# Sequence variants of an antibody Fv modelled against a Streptomyces WD40 repeat protein

The target was a WD40 repeat domain-containing protein from Streptomyces.

Target sequence: MVVISPDGTWLATGGDDGRVWIWDAATGRTTATLTGHTGSVTAVAISPDGTQLATVSNDRTVLIWDRSSGDLVTAMRTEGALRALKWTPGGDGLAAGGDLGLYLYDFDPGVQPTS

Starting Fv, with VH and VL each numbered sequentially: VH: DVQLQESGPSLVKPSQTLSLTCSVTGDSIEFGFWSWIRKFPGNRLEYMGYVNQNDGATYNPSLKSRISITRDTSKNQYYLDLNSVTTEDTATYYCANNNLSYWGQGTLVTVSA VL: DIVLTQSPATLSVTPGNSVSLSCRASQSVDMVLHWYQQKSHESPRLLIKYANRLFSGIPSRFSGSGSGTDFTLSINSVETEDFGMYFCQQSFETPPTFGGGTKLEIK

Predicted complex (target, then binder):
């Protein structure tokens, strides 16, 4: 699974080991690794402004990452495996789909990262 | 404001088990990986291992037969057990989140007869 | 294990001057190298993630550069609060490893 950033300068891949890798598009070098999933990453989506990533995995979680720091912003468990993932156009929500149906998640824009 | 705080004994006798607790506030340990690191006299840092979001753990091979890292999500705490300690295990022990962005204050553990 | 070698072991500087600290990896870690500051009796403080990304709340006088095997932490116009130990750390492969540190002290 490969997704390209909105400005085309970096890309993200999800691996069978649960790692998410960030790559510089021009050089092909690894510029970050995101570790948190305990099963294969089945979908990756980059927010419209390029500041966050959403990932889903066979571990039945959805993880949201800050692009700059690589920190986990928020997370949730799901009842079933999800295979599809897309941000809303405004970046304030996330649609995810799988065997059990469609899920919609909203994010409050006033939430600050933990200090 | 994620905060981590180590607690446990400051003195342990050789051959005993060193047991430490990390208490986490401001975030849940249900997700992500939660780590232990130690710093020896002389400023050498060693990554010890982590517990993952499915209660699995991964350890530095140098410690594999002696180390156990576990968690209790209902208390928002995770734990280090290091068996059969020697004076060479004297160090300041830190807990930290997965990306090592936030560290506890550290607790000095001295192993002495 | 990937060995990280930091140099110099000690660096003396007058406040207001700029310095560069070196970290060399025994094999490529691409950009997956991080920098920490540790003052006496404090825990390590993350400064730079992924070679060149300034962590939130860290003053802009700190910067990082490099990739592969050779990395540099730069401090522009050192302030008195900057004295202490500096460590690099890789998380490119398991186990994560740390450098031996550089002590930054007042000249």
């Amino acid at each position: 699974m490969v997704v390209i950033s909105p400005d085309g300068t970096w890309l993200a891949t999800g691996g069978d080991d649960g790692r998410v890798w960030i790559w510089d598009a021009a050089t092909g070098r690894t510029t970050a690794t995101l570790t948190g999933h305990t099963g294969s990453v089945t979908a990756v989506a980059i927010s419209p402004d390029g500041t966050q990533l959403a990932t889903v995995s066979n571990d039945r979680t959805v993880l949201i990452w800050d692009r700059s720091s690589g920190d986990l912003v928020t997370a949730m468990r799901t009842e079933g495996a999800l295979r599809a993932l897309k941000w809303t156009p405004g970046g304030d929500g996330l649609a995810a789909g799988g065997d059990l149906g469609l899920y919609l998640y909203d994010f409050d824009p006033g939430v600050q990262p933990t200090s | 404001d994620v905060q981590l705080q180590e607690s446990g004994p400051s003195l342990v006798k050789p051959s005993q088990t060193l047991s430490l607790t990390c208490s986490v506030t401001g975030d849940s340990i249900e997700f992500g990986f939660w780590s232990w690191i130690r710093k020896f006299p002389g400023n050498r840092l060693e990554y010890m291992g982590y517990v993952n979001q499915n209660d699995g753990a991964t350890y530095n091979p140098s410690l594999k037969s002696r180390i156990s890292i576990t968690r209790d999500t209902s208390k928002n705490q995770y734990y280090l057990d290091l068996n059969s300690v020697t004076t060479e295990d004297t160090a300041t022990y830190y807990c930290a989140n997965n990306n090592l962005s936030y560290w506890g204050q550290g607790t000095l553990v001295t192993v002495s007869a | 294990d990937i060995v990280l070698t930091q140099s110099p072991a000690t660096l003396s500087v007058t406040p207001g001057n700029s310095v560069s600290l070196s970290c060399r990896a025994s094999q490529s870690v691409d950009m997956v190298l991080h920098w920490y500051q540790q003052k006496s009796h404090e825990s390590p403080r993350l400064l730079i993630k992924y070679a060149n990304r300034l962590f939130s709340g860290i003053p802009s006088r700190f910067s990082g550069s490099g990739s592969g095997t050779d990395f540099t932490l730069s401090i522009n116009s050192v302030e008195t609060e900057d004295f202490g130990m500096y460590f690099c750390q890789q998380s490119f492969e398991t186990p994560p490893t740390f450098g031996g540190g550089t002590k930054l002290e007042i000249k």

All structures were predicted, and the effect of each edit was inferred from the computed interface rather than measured.

1. VH Q53S and VL V32S were made in the starting design, the initial baseline. VH Q53 had hydrogen-bonded to target G36, D59 and R77, and VL V32 had rested against target T30. The modelled interaction became much weaker, and both edits were discarded. No reliable binding position emerged; the short serines may have lacked the reach for these contacts, but their effects were not separated.

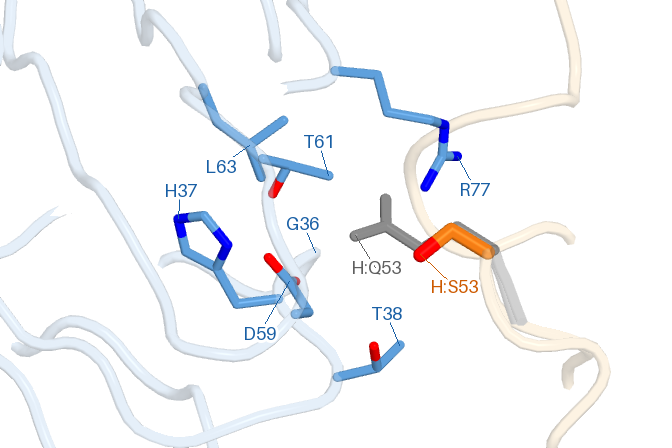
VH Q53S, with the old side chain in gray, the new one in orange and target residues, including G36, D59 and R77, in blue. Throughout, dashed lines are the polar contacts of just the one model drawn; only those that persist from model to model count as bonds in the text.

2. VH F31Y and F33P replaced two aromatic residues of CDR-H1. F31 had lain against target T61, A75, M76 and R77, and F33 against target loop residues T35 and G36. The pair greatly weakened the modelled interaction and was dropped. The Fv could not be placed with confidence. Proline may have removed a packing surface or distorted the loop, and the tyrosine hydroxyl may also have fitted poorly.

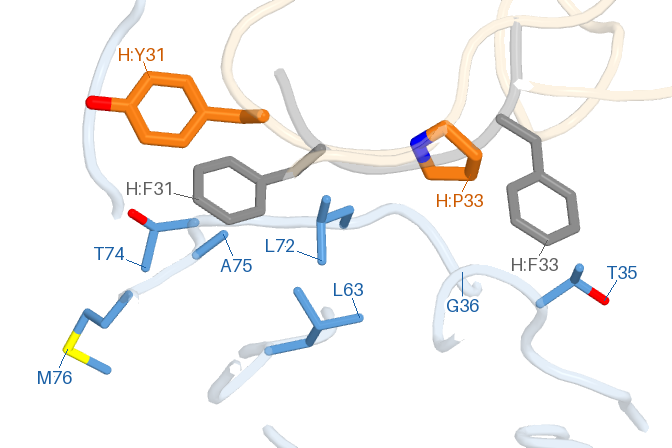
VH F31Y and F33P near target T35, G36, A75 and M76.

3. VL V32I enlarged a CDR-L1 residue that had touched only target T30. The modelled interaction grew stronger, and the variant became the baseline. I32 kept that contact and reached target T31 and A32 on the adjoining strand. The extra carbon probably filled space there while preserving valine's branching close to the backbone.

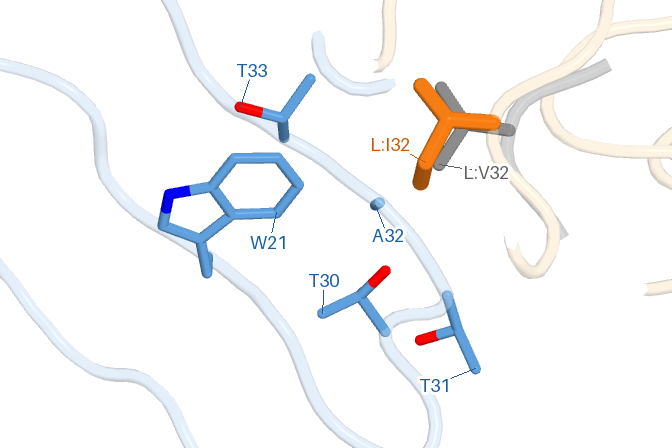
VL V32I beside target T30, T31 and A32.

4. VL R53Q removed a CDR-L2 arginine that had hydrogen-bonded to the target backbone at T31, R67 and S68, despite the nearby positive charge of target R67. The result was a weaker modelled interaction, so the arginine stayed. Glutamine only grazed target S68, suggesting that arginine's long reach to the backbone was worth more than relief from charge repulsion.

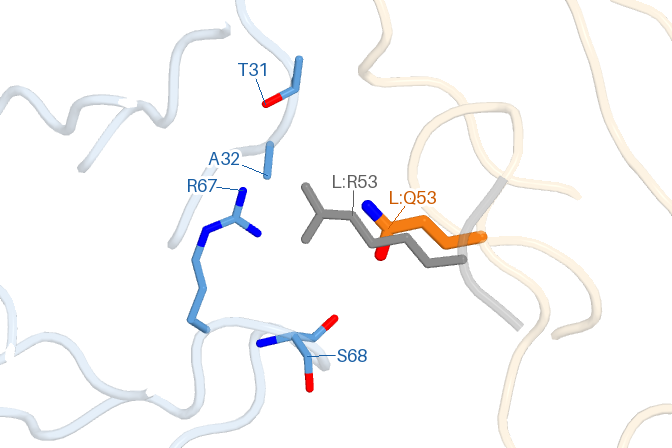
VL R53Q with target T31, R67 and S68.

5. VH N52R and N54D placed opposite charges in CDR-H2, where N52 had leaned on target T38 and N54 had hydrogen-bonded to it. Together they strengthened the modelled interaction, and both were carried forward. Each new residue lay against target T38, while VH F31 gained contact with target L63 and VH Q53 lost its backbone hydrogen bond to target R77. These shifts did not clearly explain the gain.

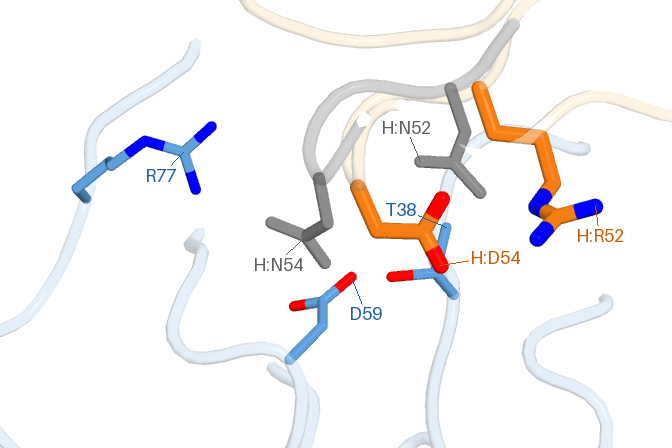
VH N52R and N54D with target T38, D59 and R77.

6. VL K49H was combined with VL S91W. Framework residue K49 had brushed target S69, and the backbone of S91, in CDR-L3, had hydrogen-bonded to target R19. The modelled interaction was far weaker, and the baseline stood. No dependable complex was predicted. Tryptophan may have been too bulky for the site, although the histidine could also have contributed.

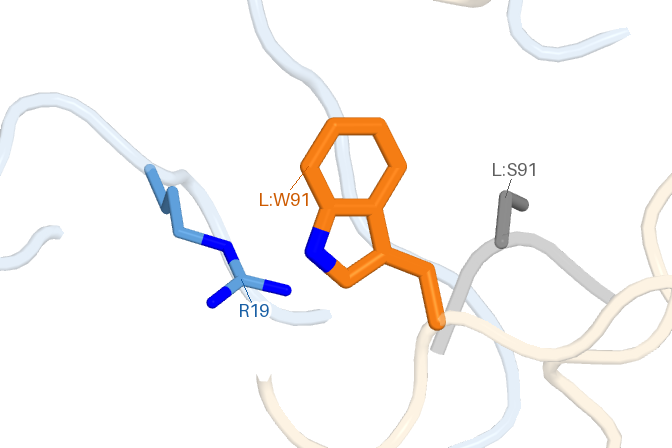
VL S91W beside target R19.

7. VH F33N exchanged the ring lying against target T35 and G36 for a small amide. This edit alone made the modelled interaction much weaker and was rejected. The variant's placement was uncertain. Glycine leaves the backbone exposed, so this target loop probably suited a broad, flat ring better than a short polar group.

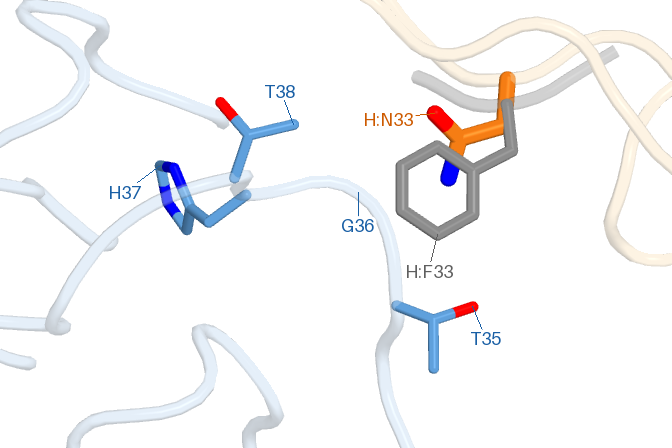
VH F33N, laid onto the earlier design's pose, with target T35 to T38.

8. VH Q53H, VH D54L and VL R53Q were made together. VH Q53 had hydrogen-bonded to target G36, D59 and T61, VH D54 had touched target T38, and VL R53 had bonded to the backbone of target R67 and S68. The modelled interaction weakened sharply, and none was kept. VH H53 bonded instead to target T38 and R77, VH L54 met target D59, and VL Q53 scarcely reached target T31. The VL edit had been unfavorable alone; rearranged hydrogen bonds and a leucine beside an acid plausibly added to the cost.

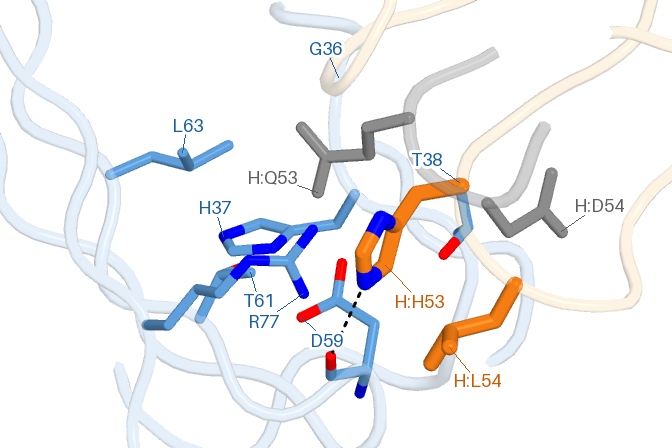
VH Q53H and D54L among target G36, T38, D59, T61 and R77.

9. VL M31E altered a CDR-L1 residue that had touched target T31 and shared a backbone-to-backbone hydrogen bond with target T30. The modelled interaction was essentially unchanged, and the baseline was retained. Glutamate preserved both contacts, suggesting that they depended little on the identity of the side chain.

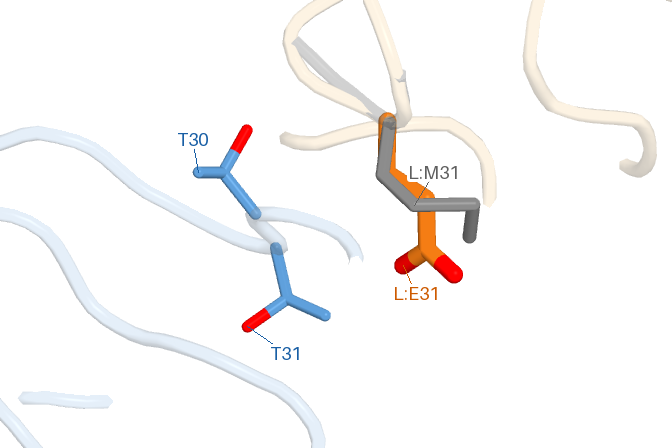
VL M31E beside target T30 and T31.

10. VH S28T added a methyl group to a CDR-H1 residue with no consistent target contact. It left the modelled interaction about the same and was not adopted. Threonine made no lasting contact either, presumably because the position lay outside the interface.

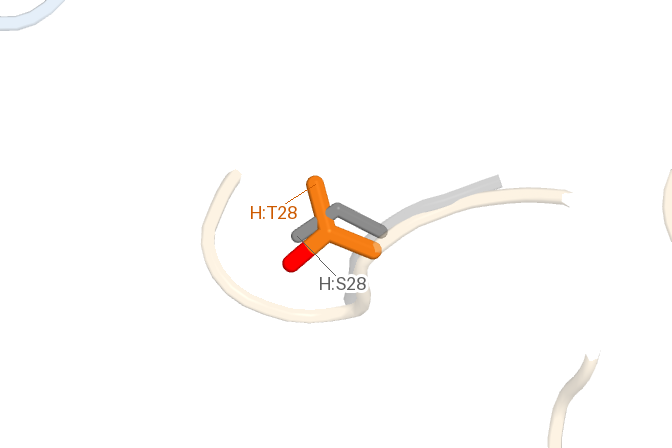
VH S28T, with no target residue close enough to be drawn.

11. VH G32L was combined with VL M31E and VL F55H. VH G32 had only skimmed target G36 and L72, VL M31 had contacted target T30 and T31, and VL F55 had rested on target S69. A stronger modelled interaction brought all three into the baseline. VH L32 settled against target W65 and L72, VL E31 kept methionine's contacts, and VL H55 had no consistent partner. Hydrogen bonds also formed from the VH E30 and Q53 backbones to target R77, and from VL K49 to target S69, while that from VH S101 to target D71 was lost. Leucine covering a hydrophobic patch was a plausible source of the gain, but it was not tested alone.

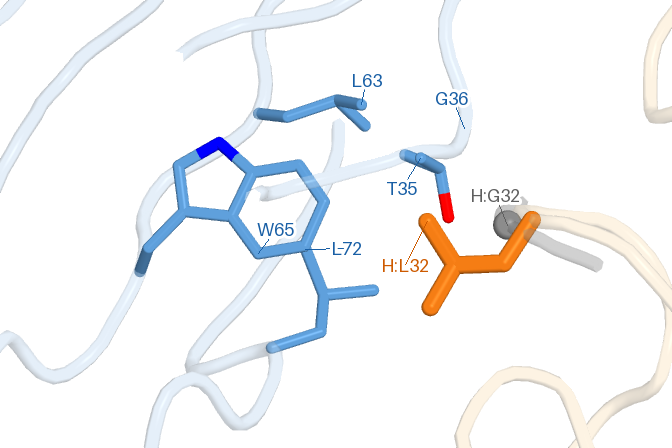
VH G32L with target G36, L63, W65 and L72.

12. VH D54Q replaced the aspartate resting against target T38 with a longer, neutral residue. The modelled interaction became weaker, and aspartate was retained. Q54 held no stable contact, and neighboring VH Q53 lost its hydrogen bonds to target G36, D59 and T61. A short polar residue at VH 54 may therefore have helped to position its neighbor.

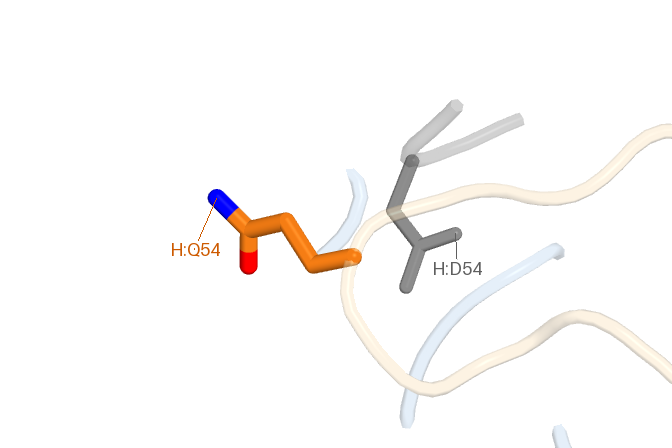
VH D54Q, with the old binder laid onto the new pose and no target residue close enough to be drawn.

13. VH Q53K was paired with VH D54N, a return to the starting asparagine. Q53 had hydrogen-bonded to target G36, D59, T61 and R77, and D54 had touched target T38. The variant was set aside with a much weaker modelled interaction. Its contacts could not be reliably assigned. Lysine cannot both donate and accept side-chain hydrogen bonds as glutamine does, and the pair's added positive charge may have been unfavorable near target R77.

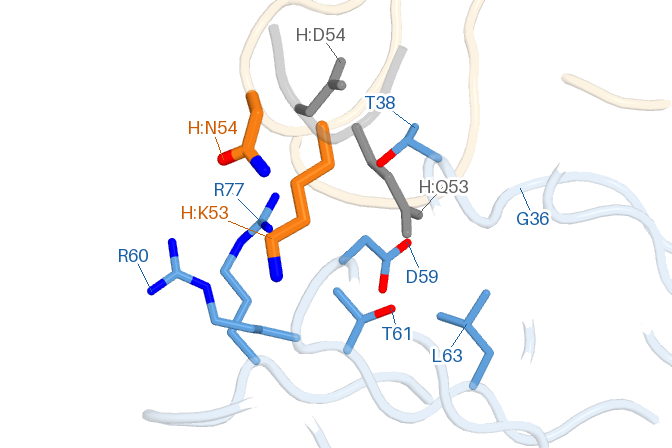
VH Q53K and D54N, laid onto the earlier design's pose, with target G36, T38, D59, T61 and R77.

14. VL D30L removed an aspartate that had formed a salt bridge with target R29 and hydrogen bonds with target T30. There was no appreciable change in the modelled interaction, and the baseline stood. Leucine met target W21, while VL E31 shifted to touch target R29 and form new hydrogen bonds with target T30. The hydrophobic contact and the neighboring acid apparently made up for the loss.

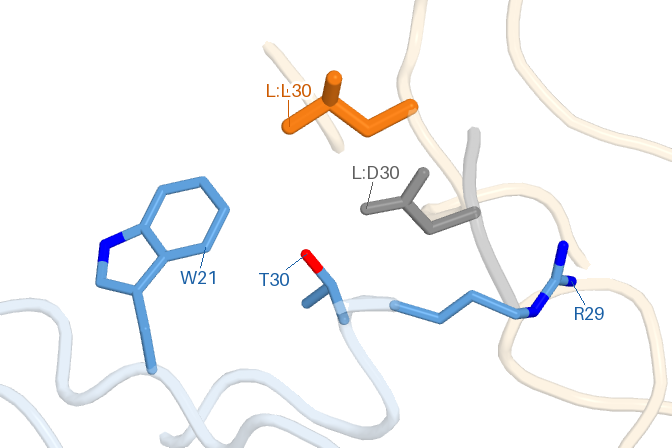
VL D30L with target W21, R29 and T30.

15. VH F31W and VL S91N enlarged, respectively, the ring against target T61 and A75 to R77 and the serine whose backbone bonded to target R19. The modelled interaction weakened, so neither was kept. Tryptophan touched the same residues and asparagine added a bond to target R19. However, VH L32 lost contact with target W65, and VH E30 and Q53 lost hydrogen bonds to target R77 and G36, respectively. The larger ring may have displaced its neighbors, though neither edit was isolated.

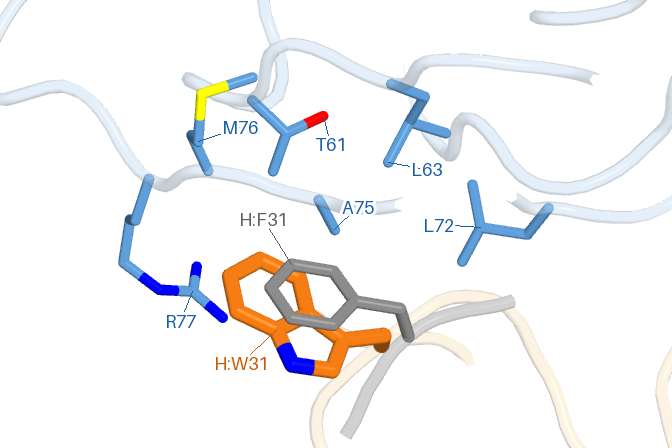
VH F31W against target T61, A75, M76 and R77.

16. VL E31F, I32L and E93S were introduced together. E31 had contacted target T30 and T31, I32 had lain along target T30 to A32, and E93 had marginally touched target R19. The modelled interaction came out far weaker, and all three were discarded. VL F31 added contact with target R29, VL S93 remained marginal, and VL L32 left target T30 and T31 for W21 and T33, keeping A32. Leucine's different branching may have fitted the strand poorly, and removing two acids near target arginines may also have mattered.

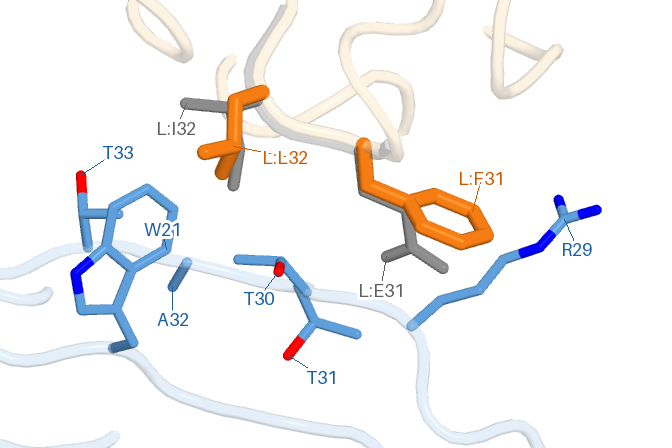
VL E31F and I32L with target W21 and R29 to T33.

17. VH R52Y and VL R53L replaced two arginines, the first touching target T38 and the second hydrogen-bonding to the backbone of target T31 and S68. The modelled interaction became much weaker, and the baseline was kept. Tyrosine still met target T38, but adjacent VH Q53 lost its bonds to target G36, T61 and R77. Leucine touched target S69 and could not replace arginine's hydrogen bonds. Polar losses at either or both sites probably accounted for the decline.

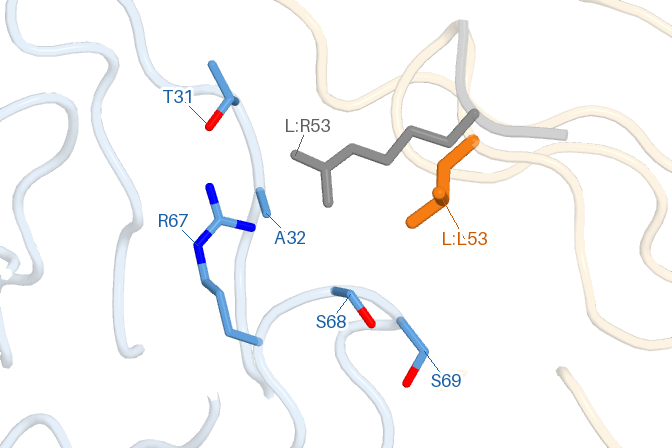
VL R53L with target T31, R67, S68 and S69.

The best design overall was variant 11, whose modelled interaction was much stronger than that of the start, with a confidently predicted interface. It carried VH G32L, N52R and N54D, and VL M31E, V32I and F55H.

Final Fv: VH: DVQLQESGPSLVKPSQTLSLTCSVTGDSIEFLFWSWIRKFPGNRLEYMGYVRQDDGATYNPSLKSRISITRDTSKNQYYLDLNSVTTEDTATYYCANNNLSYWGQGTLVTVSA VL: DIVLTQSPATLSVTPGNSVSLSCRASQSVDEILHWYQQKSHESPRLLIKYANRLHSGIPSRFSGSGSGTDFTLSINSVETEDFGMYFCQQSFETPPTFGGGTKLEIK

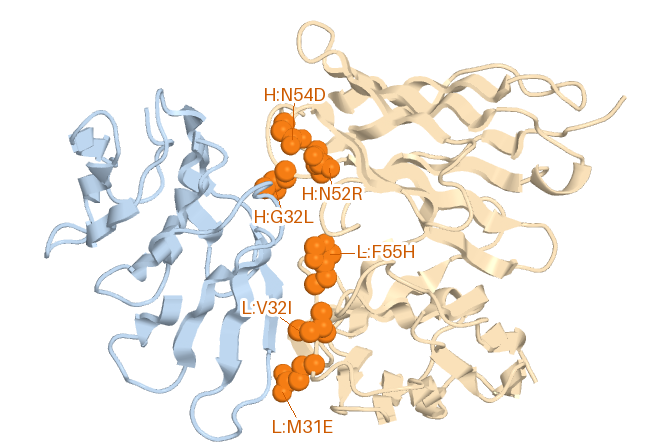
The whole final complex, with the target in pale blue, the binder in pale orange and side chains that differ from the start as orange spheres.

In VH, the predictions favored a hydrophobic CDR-H1, with F31 against target T61 and A75 to R77, L32 against target W65 and L72, and F33 over target T35 and G36. Beside it they favored a polar CDR-H2, in which the amide of Q53 bonded to target G36, D59 and T61, flanked by VH R52 and D54 at target T38. In VL, they favored a beta-branched hydrophobic residue, I32, along target T30 to A32, and a long hydrogen-bond donor, R53, reaching the target backbone at T31 and S68. VH 28, VL 30 and VL 31 tolerated the single edits tried.

The predictions argued most directly against a small polar residue at VH 33 and against glutamine at VH 54 or VL 53. Less certainly, because the edits came in combinations, they disfavored replacing VH Q53, enlarging VH F31 or VL S91, and placing serine or leucine at VL 32.